# Mutational analysis of a minibinder against Hfq

The target was the bacterial RNA-binding protein Hfq.

Target sequence: MPKIVINQQDTFLNLVRKEAVPVTVYLVNGFQLRGIVRGFDQFTVVLENEGRQMLVYKHALSTIAPSRPINLHAAQQQYLQQLQQAQQAGHAQQGAQGPHPASPPAPRREA

Starting minibinder: SNYFPLFFFPEDPEVFMRGLEALLRSVRRGELGFSLREVRENFLRQARERGISESYRRRVERVFDRFLN

Predicted starting complex, target first:
């Protein structure tokens, strides 16, 4: 199992996503986008503005600035506590647990 | 006190400069609630945590120097 590594980038993105904090995204070409982070992975960030989602590649990003104060230290501590509690509760055998890439969806869905 | 922009550190620092300049103009106009000093301090901390090279850091710091003078 890989060790759990939490960096400030992931903590920031997860916090603004969870709290729906409006952000301003500064692109490498100098353009600005505003919106709510709805998701992210290793390479991309999904912003939503006025009901439309935009996929932004991280290599096109310079900076993301939150619209209101956030406390990353407290968010990191809460996340670590949640992981510790889940680890204690998840000491049941079977099944690897941990972050993994989005699973491919099933080819069809039940009605 | 942990209110700060998140920097992405594109591989080429010259690619970073236009977005950084746009951010710093927004800061100077009072639109974001950070001081230029706070943004620079956060940049340096994030660069250190990411292992950004000294040459990258020095090139980007020239942009901060222009805005702080």
């Amino acid at each position: 199992m890989p060790k759990i590594v939490i960096n400030q980038q992931d903590t920031f993105l997860n916090l603004v996503r969870k709290e729906a904090v409006p952000v301003t995204v500064y692109l490498v070409n100098g353009f600005q986008l505003r919106g709510i982070v709805r998701g992210f992975d290793q390479f991309t960030v999904v912003l939503e503005n006025e009901g439309r989602q935009m996929l932004v590649y991280k290599h096109a990003l310079s900076t993301i600035a939150p619209s209101r104060p956030i406390n990353l230290h407290a968010a990191q501590q809460q996340y670590l506590q949640q992981l510790q509690q889940a680890q204690q509760a998840g000491h049941a055998q079977q099944g690897a647990q941990g972050p993994h890439p989005a699973s491919p969806p099933a080819p069809r869905r039940e009605a | 006190s942990n209110y700060f922009p998140l920097f992405f550190f594109p591989e080429d620092p010259e690619v970073f400069m236009r977005g950084l300049e746009a951010l710093l103009r927004s800061v100077r106009r009072g639109e974001l609630g950070f001081s230029l000093r706070e943004v620079r301090e956060n940049f340096l901390r994030q660069a250190r945590e990411r292992g950004i090279s000294e040459s990258y850091r020095r090139r980007v710091e020239r942009v901060f120097d222009r805005f702080l003078n």

Every structure and binding outcome below was computed rather than measured.

## Round 1: Leu23→Ile

The Leu23→Ile variant, assessed against the target, showed a predicted loss in affinity. Leu23, in the binder's first helix, had rested against target Tyr26 and Thr63. The variant could not be placed reliably, so its contacts were unknown. Isoleucine is as hydrophobic as leucine but branches nearer the backbone, which suggested that shape mattered here. The starting design remained the running best.

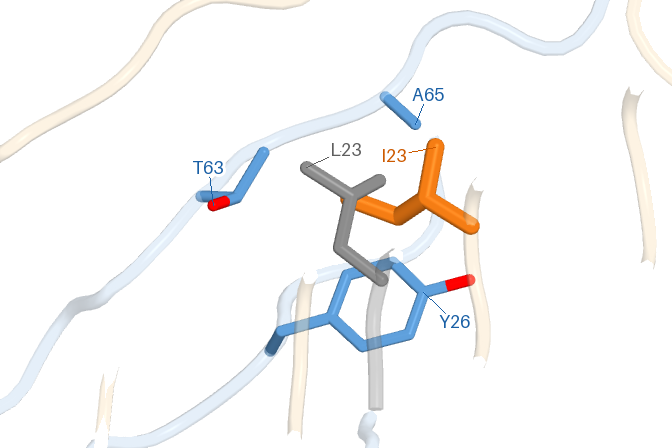
Leu23→Ile is shown with the old side chain in gray, the new one in orange, and target Tyr26, Thr63 and Ala65 in blue. Here and below, any dashes link polar atoms that lie close in one sampled model; some don't hold up in repeat predictions, and the text doesn't count them.

## Round 2: Phe8→Ile, Phe16→Tyr, Ala22→Leu

Together, Phe8→Ile, Phe16→Tyr and Ala22→Leu amounted to a large downgrade to predicted binding. Phe8, in the binder's N-terminal loop, had lain among target Gln9, Lys58, Leu61, Ser62 and Ile64. In the first helix, Phe16 had touched target Ser62, and Ala22 target Tyr26. No dependable binding geometry emerged. An underfilled site at position 8 or crowding along the helix could each have contributed.

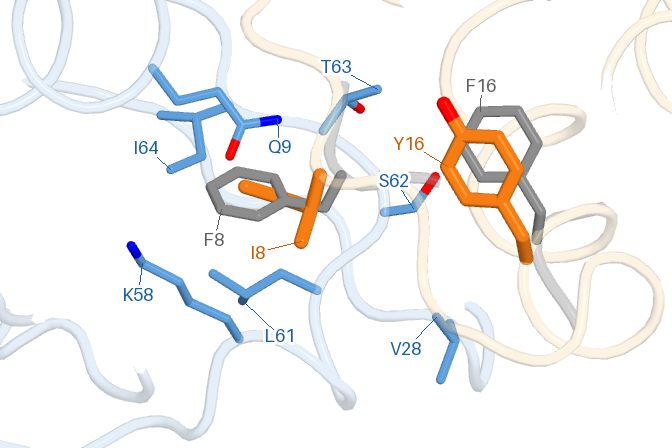
Phe8→Ile and Phe16→Tyr are shown with target Gln9, Lys58, Leu61, Ser62 and Ile64.

## Round 3: Phe4→Ile, Ser26→Val, Glu49→Ser

Given Phe4→Ile, Ser26→Val and Glu49→Ser, the variant was expected to fall far short of the running best in binding. Loop residue Phe4 had contacted target Leu72, first-helix Ser26 had hydrogen-bonded to target Tyr26, and second-helix Glu49 had only grazed target Gln8. Valine lacks serine's hydrogen-bonding hydroxyl, but the variant's placement was uncertain and no single mutation could be blamed.

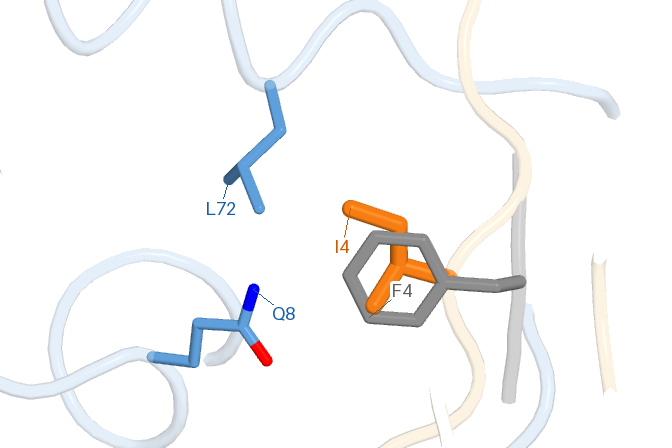
Phe4→Ile is shown with target Gln8 and Leu72.

## Round 4: Leu32→Glu

Modelled against the target, Leu32→Glu gave a large gain in affinity. Leu32, in the loop after the first helix, had leaned on target Ala65. Glutamate instead lay against target Tyr26 and hydrogen-bonded to it, probably benefiting from a carboxylate that can pair with the tyrosine hydroxyl.

Binder Ala22, Ser26 and Phe34 also gained packing with target Gly30, Tyr26 and Ala65, respectively, while binder Pro10 left target Val28. The variant became the running best, and Glu32 was carried forward.

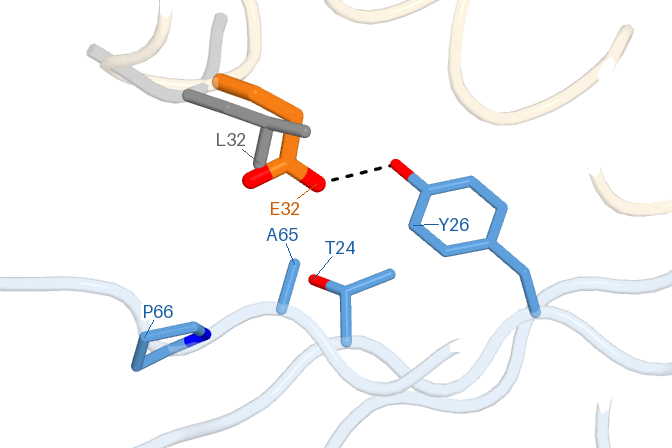
Leu32→Glu is shown with target Thr24, Tyr26, Ala65 and Pro66.

## Round 5: Asn2→Ile, Phe16→His, Arg18→Gln

The combination of Asn2→Ile, Phe16→His and Arg18→Gln was a major downgrade to computed binding. Position 2, near the binder's N terminus, kept its backbone hydrogen bond with target Ile70. In the first helix, His16 stayed against target Ser62 and hydrogen-bonded to it, and Gln18 preserved arginine's contact with target Asn29. These largely retained contacts did not explain the loss.

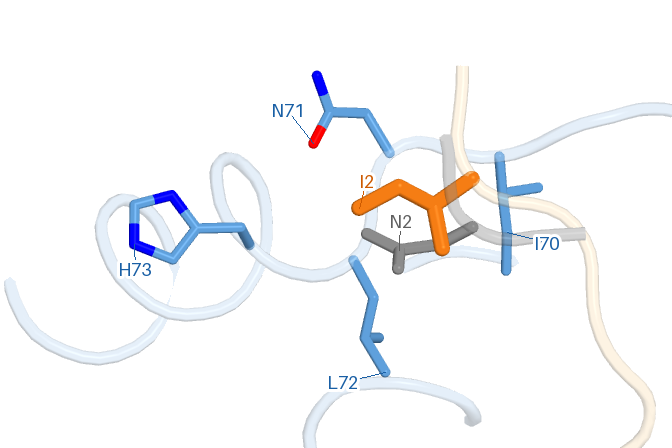
Asn2→Ile is shown with target Ile70, Asn71, Leu72 and His73.

## Round 6: Tyr3→Trp, Phe7→Gln, Gly19→Ile

With Tyr3→Trp, Phe7→Gln and Gly19→Ile, binding was expected to trail the running best by a wide margin. In the loop, Trp3 retained contact with target Pro66, Arg68 and Pro69, and Gln7 added a hydrogen bond to the existing contact with target Thr63.

First-helix Gly19 had only skimmed the target, whereas isoleucine pressed against target Tyr26, Val28 and Ser62. Binder Arg18 lost target Asn29, and binder Ala22 lost target Tyr26 and Gly30. The added bulk may have displaced the helix, although its effect was not isolated.

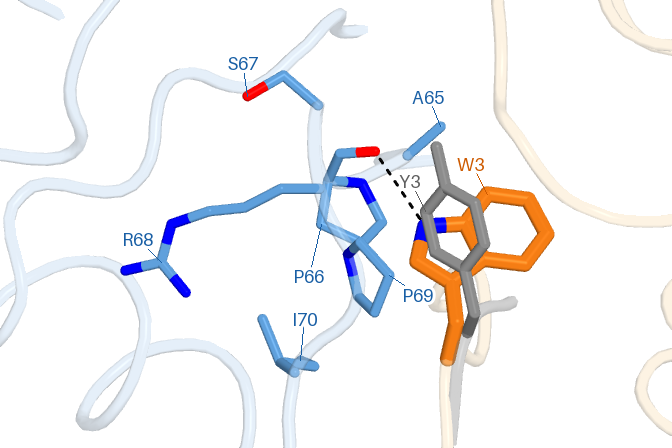
Tyr3→Trp is shown with target Pro66, Arg68, Pro69 and Ile70.

## Round 7: Pro5→Trp

The Pro5→Trp variant showed a large loss in predicted affinity. Both proline and tryptophan touched target Ala65 from this loop position, so the larger side chain found no new partner, and binder Arg18 lost contact with target Asn29. The bulky indole may have been hard to accommodate, but the contacts gave little explanation for so large an effect.

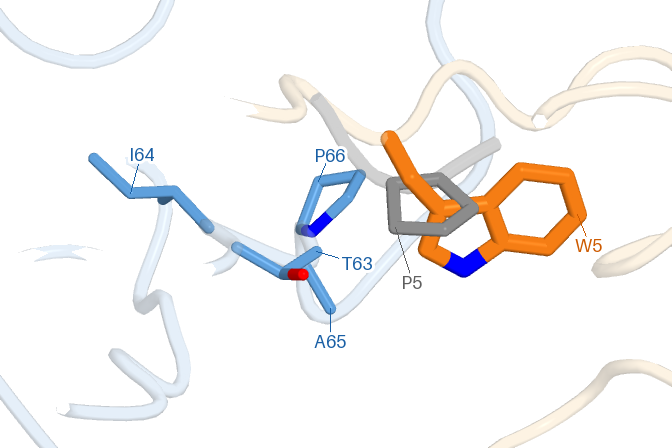
Pro5→Trp is shown with target Thr63, Ile64, Ala65 and Pro66.

## Round 8: Ser26→Leu

Ser26→Leu was a downgrade to modelled binding. In the running best, this first-helix serine hydrogen-bonded to target Tyr26 and Gln32. Leucine still touched the tyrosine but formed neither bond. Binder Leu23 also lost contact with target Thr63, which binder Pro5 now reached. A small hydroxyl-bearing residue appeared to suit these polar partners better than additional hydrocarbon.

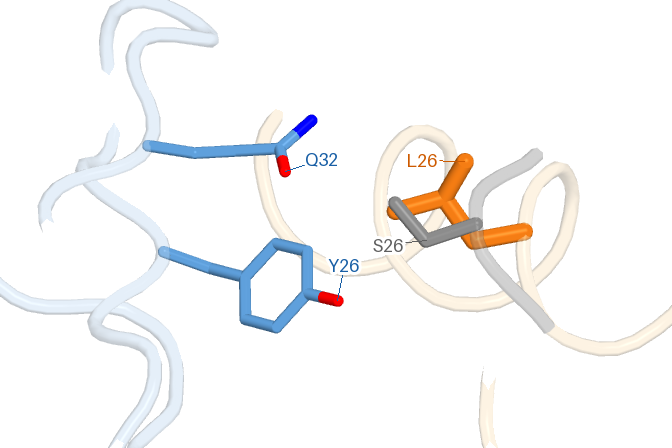
Ser26→Leu is shown with target Tyr26 and Gln32.

## Round 9: Tyr3→Thr, Pro5→Arg, Leu23→Tyr

Given Tyr3→Thr, Pro5→Arg and Leu23→Tyr, the variant was expected to bind far more weakly than the running best. Tyr3 had covered target Pro66, Arg68 and Pro69, Pro5 had met target Ala65, and Leu23 had contacted target Tyr26 and Thr63. The new complex was too uncertain to interpret. Lost aromatic surface, a charge beside a nonpolar residue and crowding at the helix were all possible causes.

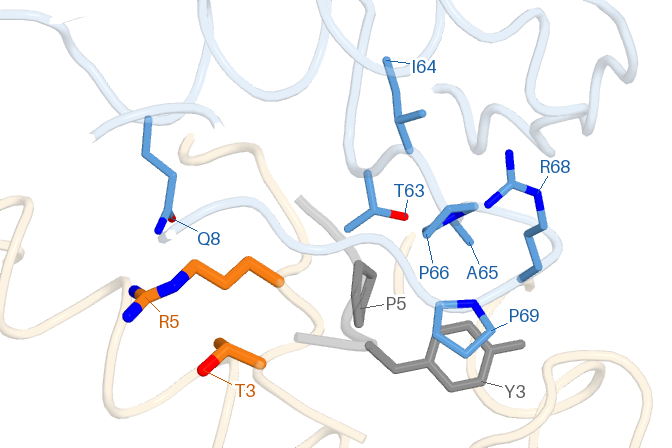
Pro5→Arg and Tyr3→Thr are shown with the variant laid onto the earlier design's pose, beside target Ala65, Pro66, Arg68 and Pro69.

## Round 10: Phe9→Ser, Phe16→Thr, Arg18→Leu

Evaluated against the target, Phe9→Ser, Phe16→Thr and Arg18→Leu produced a steep loss in computed affinity. Loop residue Phe9 had brushed target Ser62, whereas serine made no lasting contact. Thr16 had a backbone hydrogen bond to target Ser62 but lacked phenylalanine's packing, and Leu18 kept target Asn29.

Despite some new loop contacts, binder Leu6 lost target Gln9 and Phe12 and its backbone hydrogen bond with target Ile64. Removing the aromatic rings may have unsettled the loop.

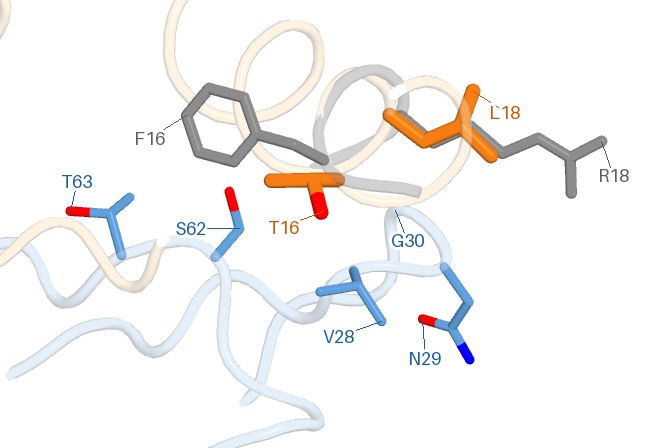
Arg18→Leu and Phe16→Thr are shown with target Val28, Asn29, Ser62 and Thr63.

## Round 11: Glu32→Asp

Glu32→Asp represented a large downgrade to predicted binding. Glutamate had both touched and hydrogen-bonded to target Tyr26, but aspartate held no persistent target contact. Binder Arg18 also lost target Asn29. Because aspartate carries the same charge on a chain one methylene shorter, the benefit of Glu32 seemed to depend on its reach.

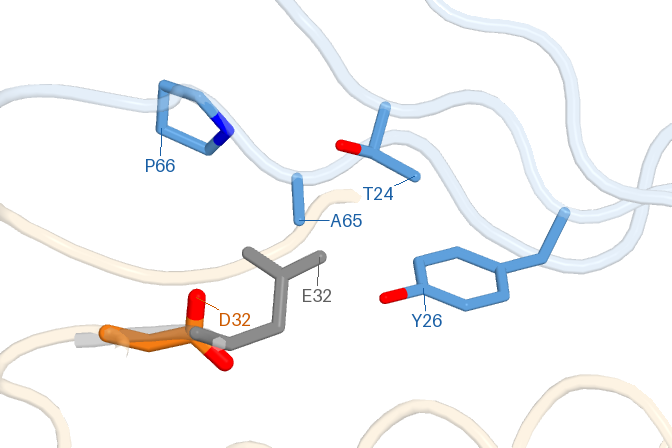
Glu32→Asp is shown with target Thr24, Tyr26, Ala65 and Pro66.

## Round 12: Leu6→Trp, Phe8→Ser, Arg18→Phe

With Leu6→Trp, Phe8→Ser and Arg18→Phe, binding was expected to fall far below that of the running best. Leu6 had contacted target Gln9 and Phe12, Phe8 had filled the site around target Leu61, and Arg18 had touched target Asn29. The backbones of Leu6 and Phe8 had also paired with target Ile64 and Ser62, respectively.

No reliable arrangement was obtained for the variant. Enlarging one loop anchor while shrinking the other plausibly disturbed this strand-like pairing.

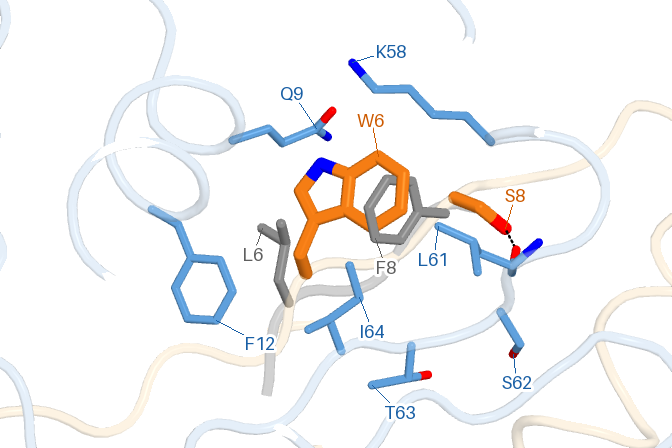
Leu6→Trp and Phe8→Ser are shown with target Gln9, Phe12, Leu61, Ser62 and Ile64.

## Round 13: Arg18→Leu

The Arg18→Leu variant showed essentially no change in predicted affinity. Leucine maintained the first helix's contact with target Asn29. Elsewhere, binder Asn2 gained packing with target Ile70, and binder Phe8 lost target Lys58. Arginine's charge therefore seemed dispensable, and the loss in round 10 more likely involved the other mutations. The running best kept Arg18.

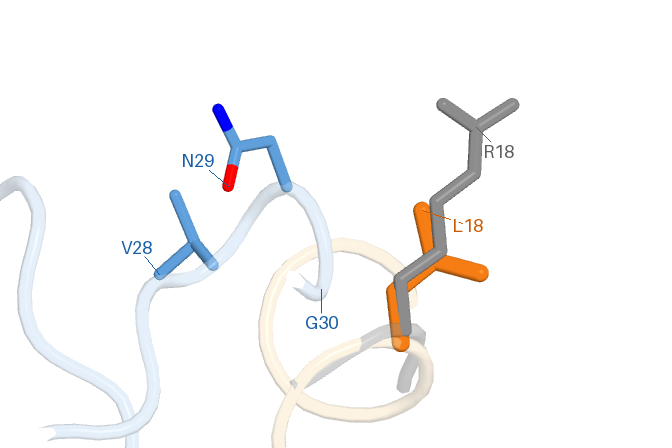
Arg18→Leu is shown with target Val28, Asn29 and Gly30.

## Round 14: Gln46→Asp

Gln46→Asp amounted to a downgrade to computed binding. Neither residue at this second-helix position engaged the target consistently. Binder Asn2 gained target Asn71 and binder Arg18 lost target Asn29, but these shifts offered no clear explanation. Aspartate favors helices less than glutamine does, so an indirect effect through the binder's fold was possible.

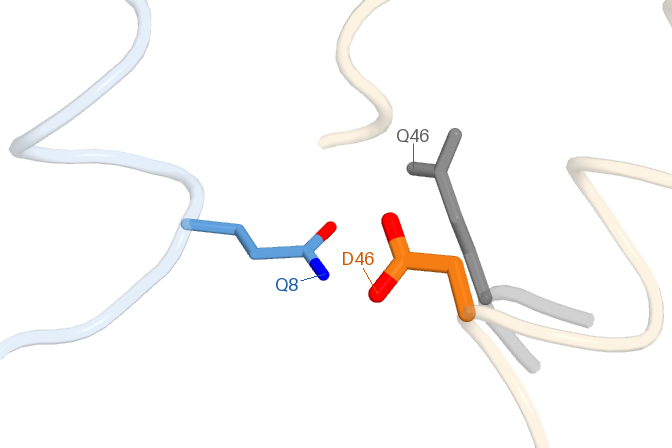
Gln46→Asp is shown with target Gln8.

## Round 15: Gly19→Phe

Given Gly19→Phe, the variant was expected to fall short of the running best in binding. Where glycine had made only glancing contact, the ring lay against target Tyr26 and Thr63, and binder Pro5 and Pro10 gained contacts too. However, its helix neighbors Phe16, Arg18 and Ala22 lost their packing with target Ser62, Asn29 and Tyr26, respectively. Together with round 6, this suggested that glycine let the helix sit close to the target.

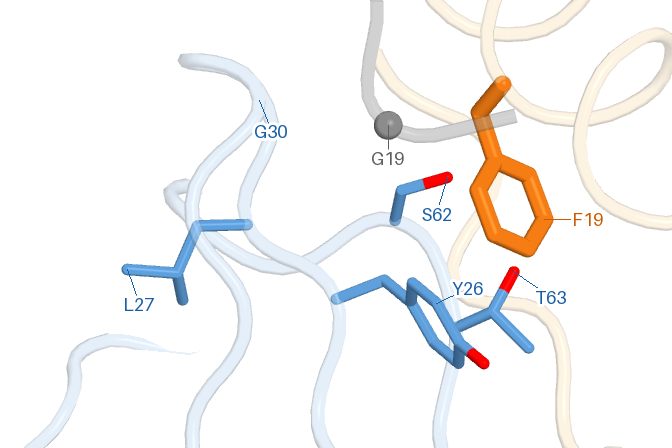
Gly19→Phe is shown with target Tyr26, Leu27, Gly30, Ser62 and Thr63.

## Round 16: Pro5→Leu, Arg28→Glu, Arg48→Glu

Modelled against the target, Pro5→Leu, Arg28→Glu and Arg48→Glu yielded a gain in affinity. Leu5 kept proline's contact with target Ala65. Neighboring Phe4 gained target Phe12 and Ile70, while binder Phe8 lost its packing with target Ser62. Positions 28 and 48, in the binder's first and second helices, had no sustained target contact before or after.

Leucine may have let the loop settle differently, or the charge reversals may have acted at a distance; the round did not separate these effects. All three mutations were carried forward in the new running best.

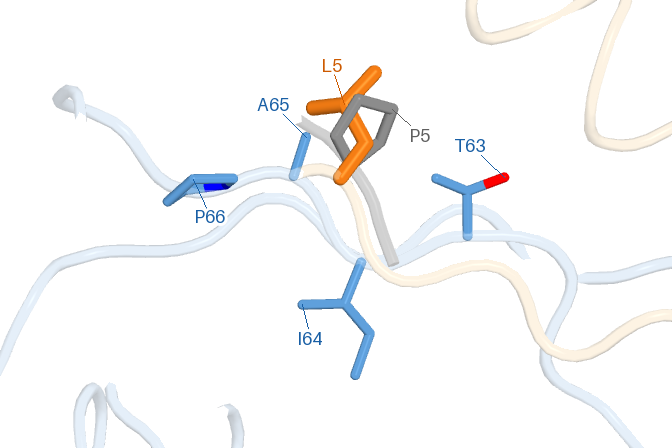
Pro5→Leu is shown with target Thr63, Ile64, Ala65 and Pro66.

## Round 17: Phe8→Ile

Phe8→Ile alone was a downgrade to predicted binding. Isoleucine kept target Lys58 and Leu61 and the backbone hydrogen bond with target Ser62, but no longer reached target Gln9 or Ile64. Binder Phe16 also lost its backbone hydrogen bond to target Ser62, and binder Ala22 lost target Tyr26. The aromatic ring apparently spanned a site that the smaller, branched side chain could only partly fill.

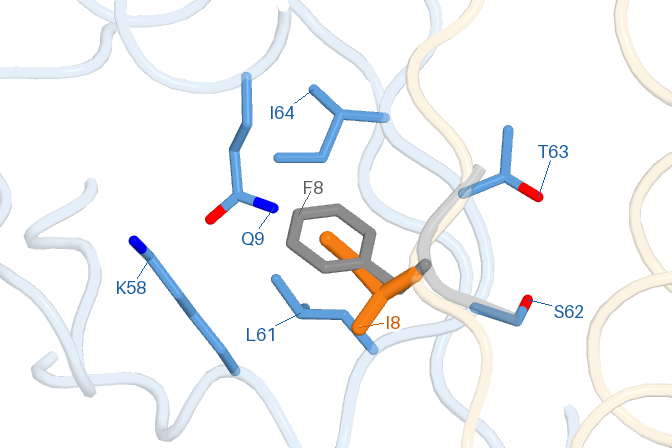
Phe8→Ile is shown with target Gln9, Lys58, Leu61, Ser62 and Ile64.

## Round 18: Leu6→Lys, Phe7→Ser, Ala22→Leu

With Leu6→Lys, Phe7→Ser and Ala22→Leu, the variant was expected to lag far behind the running best in binding. Leu6 had nestled among target Gln9, Phe12, Leu13 and Ile64, Phe7 had covered target Thr63, and Ala22 had fitted against target Tyr26 and Gly30. The variant's position on the target remained unresolved. A charge in a mostly hydrophobic site, the missing ring and crowding at position 22 could each have been responsible.

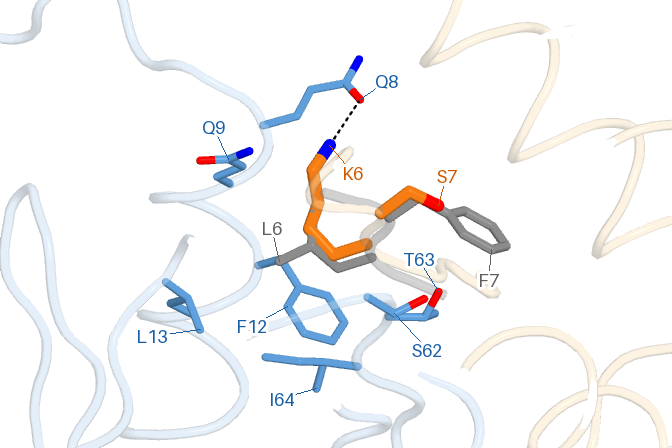
Leu6→Lys and Phe7→Ser are shown with target Gln9, Phe12, Leu13, Thr63 and Ile64.

## Final design

The best design overall came from round 16 and carried Pro5→Leu, Arg28→Glu, Leu32→Glu and Arg48→Glu. It was predicted to bind far better than the starting design, and its interface was modelled with confidence.

Final sequence: SNYFLLFFFPEDPEVFMRGLEALLRSVERGEEGFSLREVRENFLRQAEERGISESYRRRVERVFDRFLN

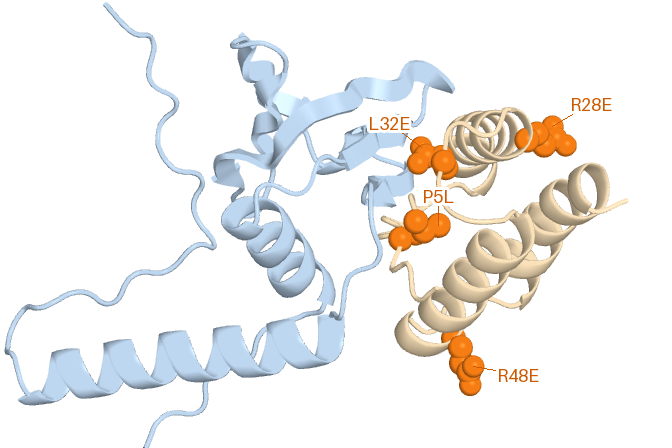
The final complex is shown with the target in pale blue, the binder in pale orange and the side chains that differ from the start as orange spheres.

## What Hfq wants from a binder

The predictions favored a hydrophobic N-terminal loop whose backbone paired with target Ser62 and Ile64. Its central side chains were leucine at position 6, against target Phe12 and Leu13, and phenylalanine at position 8, spanning target Gln9, Lys58, Leu61 and Ile64. Aromatic residues at binder positions 3, 4, 7 and 16 extended the interface, although these, like Leu6, were only mutated in combinations. Position 5 accommodated proline or leucine.

Around target Tyr26, the predictions favored a closely fitting helix with glycine at position 19, leucine at 23 and, less certainly, a small residue at 22. Polar groups completed this patch: binder Ser26 hydrogen-bonded to target Tyr26 and Gln32, and binder Glu32 to target Thr24 and Tyr26. Leu32→Glu was the only mutation that improved predicted binding when tested alone. Binder position 18 accepted either arginine or leucine.

On this evidence, the binder changes to avoid were bulk at position 19, tryptophan at 5, smaller side chains at 8, isoleucine at 23, hydrophobic replacements at 26, and aspartate at 32 or 46. Overall, the predictions rewarded close fit and polar side chains long enough to reach their partners more than they rewarded added size.